Changes to a nanobody modelled against a bacterial bacteriocin-protection protein

Target, the bacteriocin-protection protein: MSDTPQTTTPAPGSAPSAAASSPALPGGVVHELPADLAASLLADPPTAQLWRGLTPLGRNEFVCWVEDAKKPETRARRIRRTGEEMHEGKRRPCCWPGCKHRERTGR

Starting binder, a nanobody (VHH): QVQLVESGGGLVQAGGSLRLSCAASESTLRRFVMGWFRQAPGPEREFVATILPGGGITYYRNSVKGRFTISRDNAKNTVYLQMNNMKPEDTAVYYCAAFGSSGRGLFGLKFYWGQGTQVTVSS

Predicted complex (target, then binder):
């Protein structure tokens, strides 16, 4: 955990100050983390830690999946499922064909 | 541009209650996830509760579920944290926060913070 590079601007272990001491949550390759998904992840530190352990591609897939929901209830369910699927060992949303907003080189 | 003003901190006995208030603008409450974070001795602010801009969706840290309630009063442009059945481990500086997408960036969320209010729970 502490071996993971921090790409944020603040230094590790910084003093209590505005944004520098906030737990940062990374986004995906082409999708930034939406605030509602972030709020859900922040609420449970073990879930937030699983999120930080995903690859940028994996996070991008979850964000894209959440953003693809058309109805608010579907979006809320996908946000809940993101945490649950990570705890089940998934590194990407189960059975979702993949983000169409990035290079389609078979990845 | 985003200004958050907390109030309501103080000393309370274990089992007691306090209500924190966070005054913000109407536009801030409409645009951002609002929330409370706290910092006990140590470097990290920990999540306590959030309320999404629509007001109908809330999230809580597990250790405070059932004891703390986040709410908003749109007429007063204020977000509240009602803290019941308080425990010594709730002792911390509590910060009101507003956060949302930065819009165009790849850097994720932008957080805005109040100055903090001390809450001390004696045993």
């Amino acid at each position: 955990m502490s071996d993971t590079p921090q790409t944020t601007t603040p230094a590790p272990g910084s003093a209590p100050s505005a944004a520098a001491s906030s737990p940062a949550l990374p986004g995906g390759v082409v999708h930034e983390l939406p605030a509602d998904l972030a709020a859900s992840l922040l609420a449970d530190p073990p879930t937030a830690q699983l999120w930080r352990g995903l690859t940028p591609l994996g996070r991008n897939e979850f964000v894209c999946w959440v953003e693809d929901a058309k109805k608010p209830e579907t979006r809320a369910r996908r946000i809940r499922r993101t945490g649950e699927e990570m705890h089940e060992g998934k590194r990407r949303p189960c059975c979702w064909p993949g983000c169409k907003h990035r290079e389609r080189t078979g990845r | 541009q985003v200004q958050l003003v907390e109030s309501g901190g103080g000393l309370v006995q274990a089992g007691g209650s306090l209500r924190l208030s966070c005054a913000a603008s109407e536009s801030t409450l409409r645009r951002f996830v609002m929330g409370w974070f706290r910092q006990a001795p140590g470097p990290e602010r920990e999540f306590v509760a959030t309320i999404l801009p629509g007001g109908g969706i809330t999230y809580y840290r597990n250790s405070v579920k059932g004891r703390f309630t986040i709410s908003r009063d749109n007429a007063k442009n204020t977000v509240y944290l009602q803290m019941n059945n308080m425990k010594p481990e709730d002792t911390a500086v509590y910060y009101c926060a507003a956060f949302g997408s930065s819009g165009r960036g790849l850097f994720g969320l932008k957080f805005y913070w109040g100055q903090g209010t001390q809450v001390t729970v004696s045993s």

The site centred on an alanine-rich target helix, Ala35 to Ala43, and the loop leading into it from Ser22. Binder Val33, Phe47, Leu52, Tyr59, Phe99 and Leu109 lay against the helix, while binder Ser101 and Trp113 hydrogen-bonded to target Glu32 and Ser22, respectively. Numbering is sequential along each chain, with no antibody scheme applied. All structures and binding outcomes were computed, not measured.

When Y59V and S101R were introduced, predicted binding weakened sharply. In the starting binder, Tyr59 of CDR2 had covered target Ala39, Ser40 and Ala43, and Ser101 of CDR3 had bonded to target Glu32. The mutant could not be placed reliably. Valine may have covered too little of the helix, or arginine may have been too long for serine's place. The starting design remained the baseline.

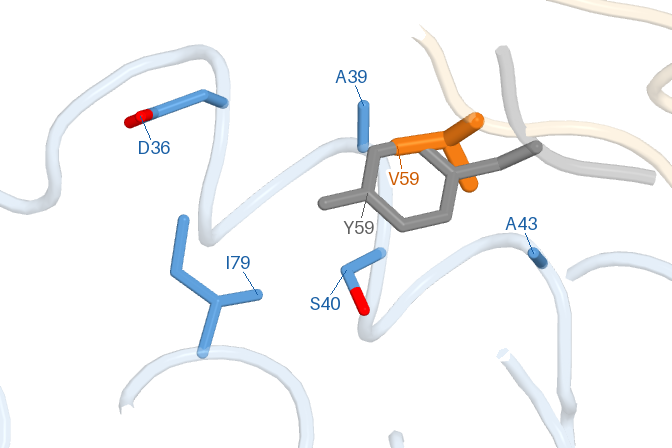
Y59V near target Asp36, Ala39, Ser40 and Ala43, with the old side chain gray, the new one orange and target residues blue. The close-ups each come from a single predicted structure, whose polar contacts are dashed; some don't hold up in repeat predictions, and the text doesn't count them.

When the binder took on G55D and Y112W, its modelled engagement was enhanced. Neither position 55 in CDR2 nor 112 in CDR3 touched the target consistently, before or after, so the contacts did not explain the gain. Both changes entered the baseline.

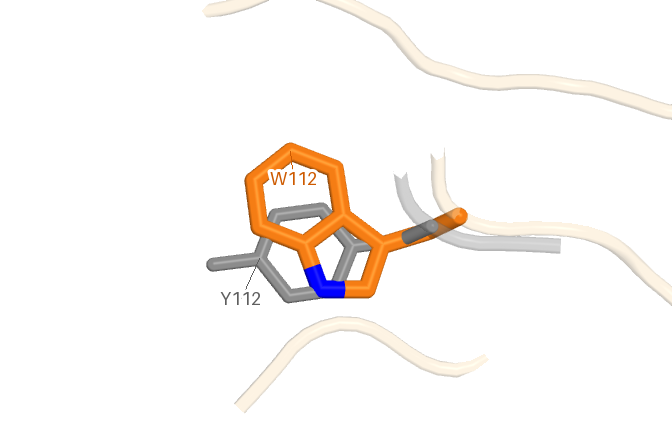
Y112W, with no target residue close enough to be drawn.

In this binder, L52V boosted predicted binding. The CDR2 side chain rested against target Asp36 as either leucine or valine, and binder Leu106 gained contact with target Gly28. The shorter side chain may have let the binder settle more comfortably against the helix. Val52 was kept.

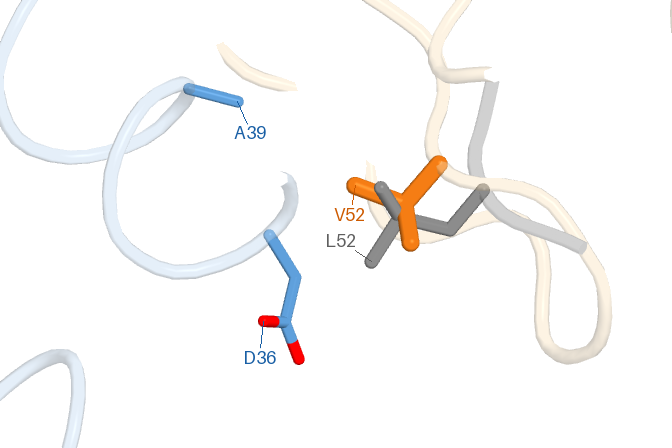
L52V beside target Asp36 and Ala39.

Introducing G108A and L109I into CDR3 weakened computed binding. Binder Gly108 had grazed target Leu25, whereas alanine rested on target Pro26. Ile109 retained leucine's contact with target Ala38, added Leu33 and formed a hydrogen bond between its backbone and that of Leu25. Binder Phe99 and Phe111 also gained helix contacts. These additions did not account for the loss, though the new residues may have strained the loop. Neither was kept.

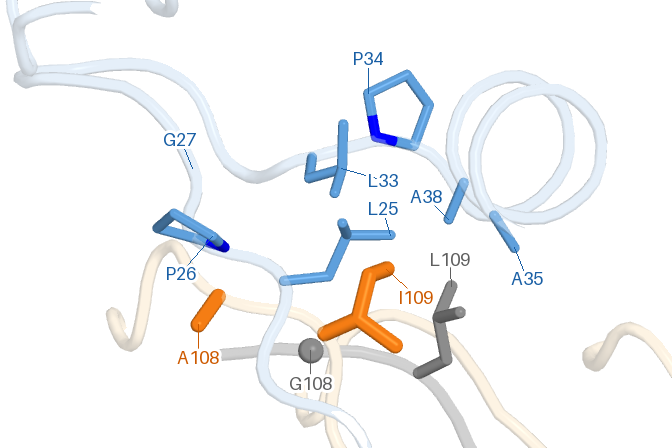
G108A and L109I near target Leu25, Pro26, Leu33 and Ala38.

With I57R, the binder was expected to engage the target more strongly. Ile57 of CDR2 had only brushed target Ala76. Arginine lay against both Ala76 and target Asp36, forming a salt bridge with the latter, and binder Thr50 gained contact with target Ala39. The longer reach and charge pairing apparently outweighed any repulsion from nearby target Arg75. This mutant became the baseline.

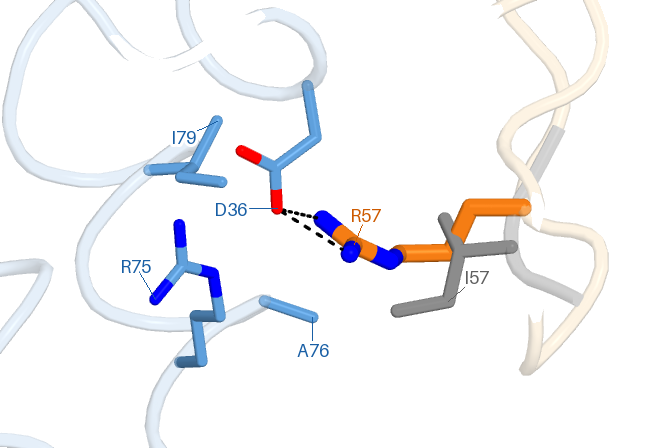
I57R among target Asp36, Arg75, Ala76 and Ile79.

In this binder, D55Q with G100F greatly reduced predicted binding. Binder Asp55 and Gly100 had made glancing contact with target Pro72 and Ala35, respectively, and the mutant had no dependable bound arrangement. A phenyl ring in place of glycine could have crowded the helix, although its effect was not separated from that of D55Q. The baseline stood.

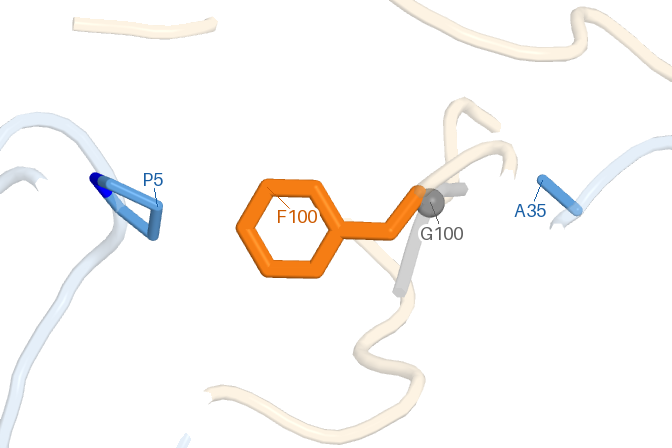
G100F laid onto the earlier design's pose, with target Pro5 and Ala35.

When F111H was introduced, modelled binding fell steeply. Phe111 of CDR3 had lain against target Ser22 and Pro23, and with histidine the binder's placement became uncertain. Aromatic rings often stack well on proline, and the smaller, more polar histidine seemed a poor substitute for the phenyl ring here. Phe111 stayed.

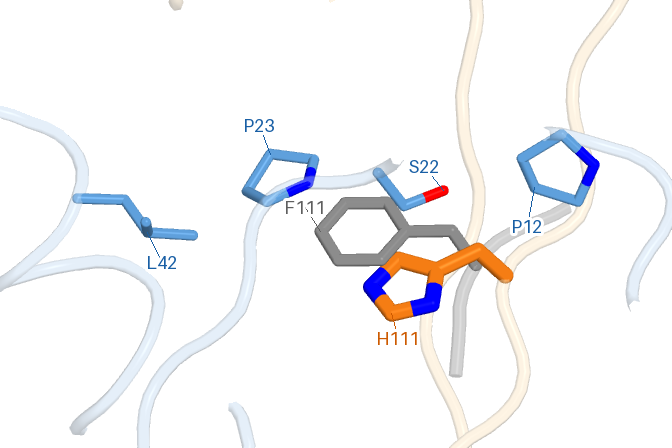
F111H laid onto the earlier design's pose, near target Ser22, Pro23 and Leu42.

When the binder took on Y59N and G108M, its predicted engagement was severely impaired. Binder Tyr59 had covered target Ala39 and Ser40, while Gly108 had skimmed target Leu25 and Leu33. No reliable complex emerged. Asparagine lacks tyrosine's broad face, and methionine adds bulk where there had been no side chain, so either could have been responsible. Both were dropped.

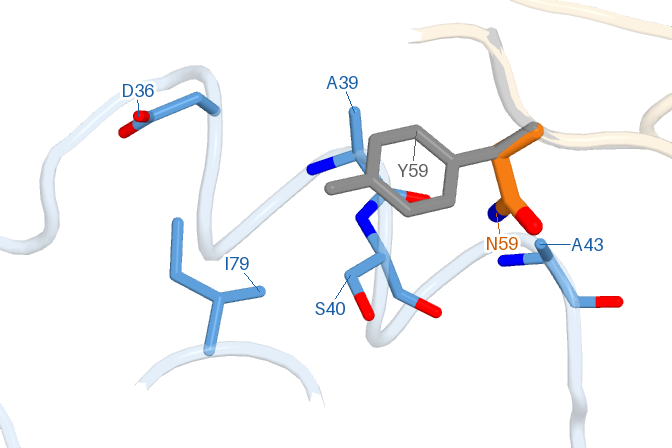
Y59N laid onto the earlier design's pose, near target Ala39, Ser40 and Ala43.

In this binder, the reversion W112Y reduced computed binding. Neither ring held a lasting contact with the target, but the binder shifted position. This single change indicated that Trp112 contributed in its own right, perhaps by shaping CDR3 between the contacting binder residues Phe111 and Trp113. Tryptophan was retained.

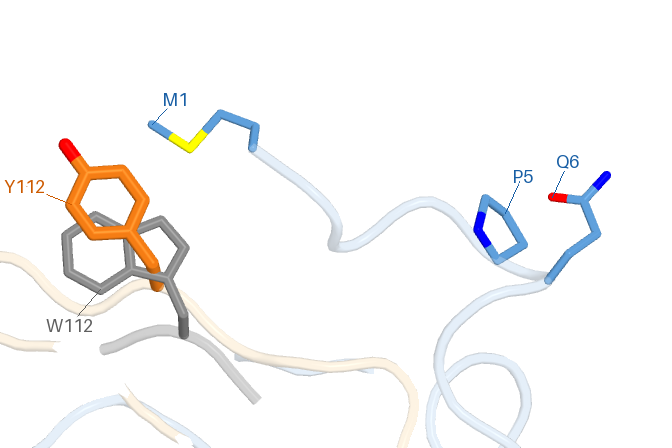
W112Y with target Met1, Pro5 and Gln6.

Introducing L106G and F107S improved predicted binding. Leu106 and Phe107 of CDR3 had only skirted the target loop, around Leu25 to Val29. Afterwards, Gly106 lightly touched target Glu32 and Ser107 sat against target Gly27. Removing two large hydrophobic side chains that made little contact may have let the loops fit together better, though neither change was tested alone. Both joined the baseline.

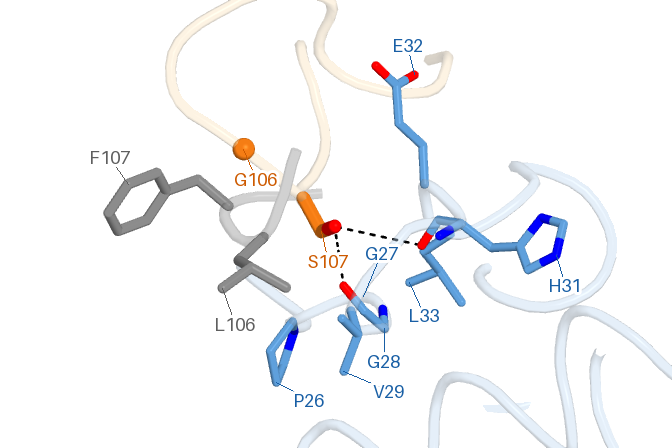
L106G and F107S beside target Pro26, Gly27, Val29 and Glu32.

With the reversion R57I, the binder's modelled engagement was impaired. Isoleucine merely grazed target Ala76, and the salt bridge to target Asp36 disappeared. The binder moved: its Leu109 reached target Leu25, but its Thr50 and Phe99 lost target Ala39 and Ala35, respectively. This suggested that Arg57 helped hold the binder on the helix, and it stayed in the baseline.

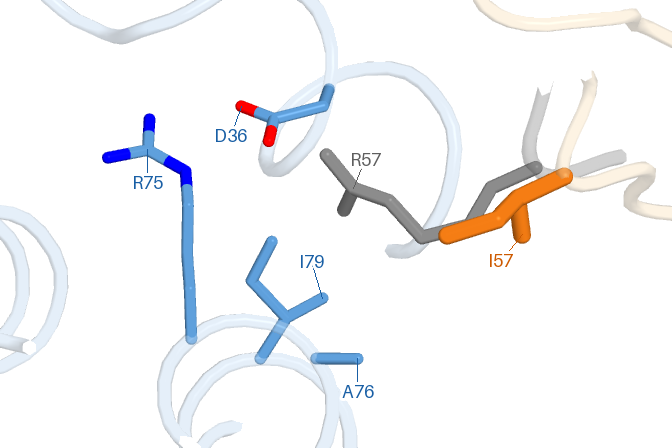
R57I among target Asp36, Arg75, Ala76 and Ile79.

In this binder, D55S with S107R reduced predicted binding. Ser55 lost aspartate's faint contact with target Pro72. Arg107 gave up serine's close fit on target Gly27 for light touches from Leu25 to Val29. As the binder shifted, its Arg57 parted from target Asp36 and its Thr50 from target Ala39. Losing that salt bridge plausibly mattered, whichever change caused it. The mutant was set aside.

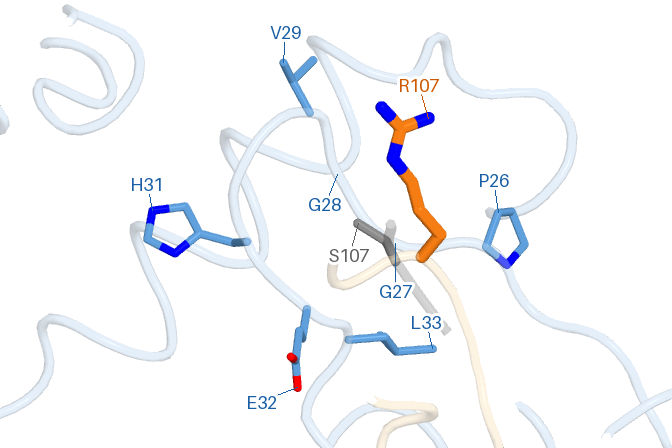
S107R beside target Pro26, Gly27, Gly28 and Val29.

When S101T and F111I were introduced, computed binding weakened greatly. Binder Ser101 had hydrogen-bonded to the backbone of target Leu33, and Phe111 had covered target Ser22 and Pro23. The mutant's position was too uncertain to assign contacts. Loss of the phenyl ring was a likely cause, given F111H, but threonine's extra methyl could also have disturbed the hydrogen bond. The baseline was unchanged.

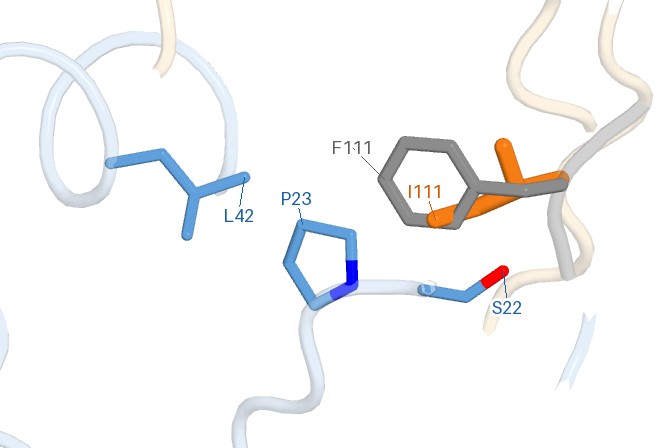
F111I laid onto the earlier design's pose, near target Ser22, Pro23 and Leu42.

When the binder took on D55Y and Y59K, its expected engagement was badly impaired. Binder Asp55 had sat at the edge of target Pro72, and Tyr59 on target Ala39 and Ser40. No trustworthy placement was found for the mutant. A flexible, charged lysine probably suited those small helix residues less than a flat ring did, though bulk at 55 may have added to the cost. Neither change was carried forward.

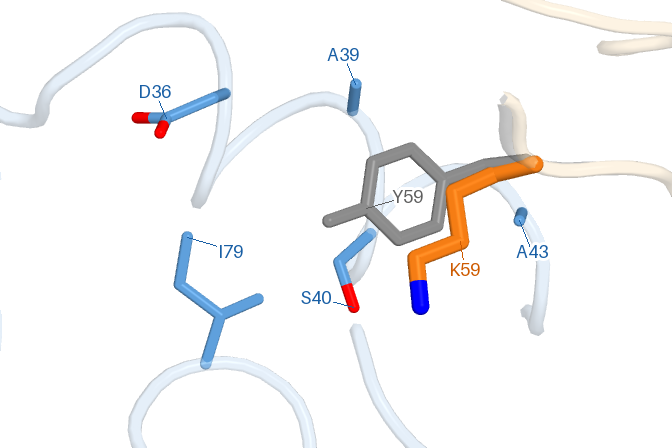
Y59K laid onto the earlier design's pose, near target Asp36, Ala39 and Ser40.

In this binder, D55F alone reduced modelled binding. Phenylalanine pressed against target Pro72, which aspartate had only brushed, but binder Arg57 lost its packing and salt bridge with target Asp36 and no longer lay near target Arg75. The new hydrophobic contact seemed a poor trade. Since the bridge had also vanished in the mutant carrying D55S, Asp55 may have helped orient Arg57. Aspartate was kept.

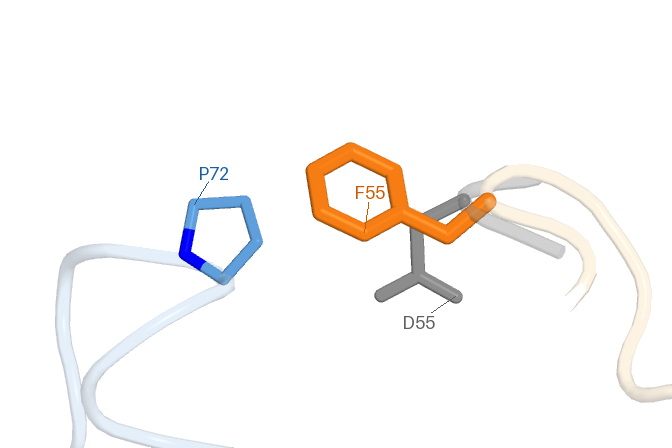
D55F beside target Pro72.

Introducing R57I and S102T weakened predicted binding sharply. Ile57 retained none of arginine's contacts with target Asp36 and Ala76, while Thr102, like serine, just reached target Glu32. The binder shifted, and its Ser101 and Gly103 gained contacts with Glu32 as its Thr50 and Phe99 lost contacts on the helix. The drop exceeded that of R57I alone, suggesting an added cost from threonine in this pairing. Both were discarded.

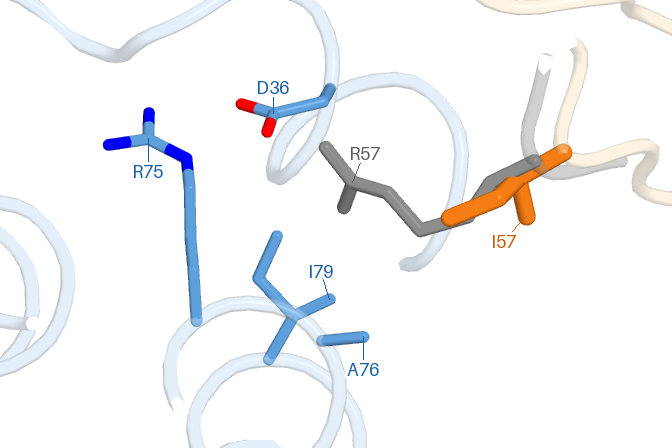
R57I near target Asp36, Arg75, Ala76 and Ile79.

With Y59T and S107H, the binder's computed engagement was greatly impaired. Thr59 met target Ala43 instead of Ala39 and Ser40, and His107 touched target Gly27 more loosely than serine had. Binder Arg104 gained a backbone hydrogen bond to target Glu32, but Arg57 no longer rested on target Asp36 and Ala76, nor binder Phe99 on target Ala39. The hold on the helix appeared to loosen, possibly for want of the tyrosine ring. The mutant was not adopted.

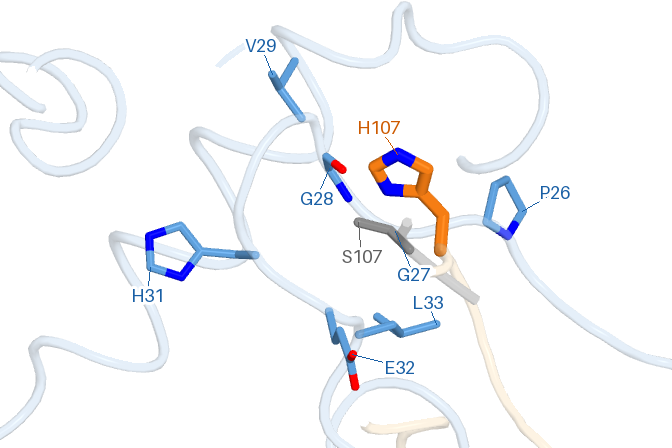
S107H beside target Pro26, Gly27, Gly28 and Val29.

The best design overall was the baseline carrying L52V, G55D, I57R, L106G, F107S and Y112W. It was predicted to bind far better than the starting nanobody, and its interface was modelled with confidence.

Final sequence: QVQLVESGGGLVQAGGSLRLSCAASESTLRRFVMGWFRQAPGPEREFVATIVPGDGRTYYRNSVKGRFTISRDNAKNTVYLQMNNMKPEDTAVYYCAAFGSSGRGGSGLKFWWGQGTQVTVSS

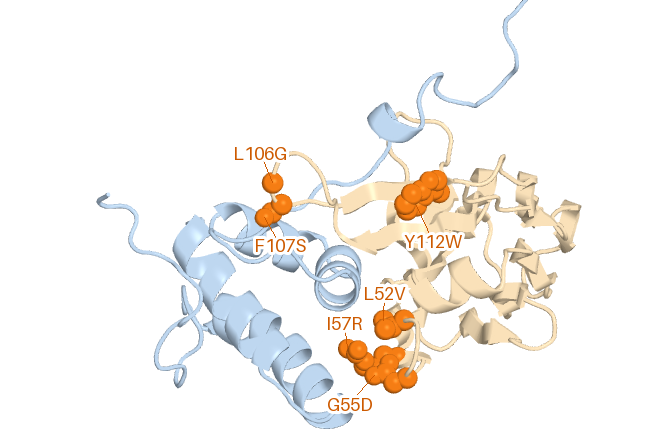
The whole final complex, with the target pale blue, the binder pale orange and side chains that differ from the start as orange spheres.

The predictions favored a largely hydrophobic, aromatic binder face over the target's alanine-rich helix, supplied by Val33, Phe47, Thr50, Tyr59, Phe99 and Leu109. Binder Phe37, Phe111 and Trp113 formed another aromatic patch around target Ser22 and Pro23, and binder Ser101 bonded to the backbone of target Leu33. Target Asp36 was best served by a compact valine at binder position 52 and a salt-bridging arginine at 57. The small pair Gly106 and Ser107 suited the target's loop, while binder Asp55 and Trp112 appeared to help indirectly.

The predictions disfavored every mutant that replaced binder Tyr59, Ser101 or Phe111, or added a side chain at Gly100 or Gly108, although of these only Phe111 was changed alone. They also argued against giving up the salt bridge to target Asp36, even in exchange for new contacts elsewhere.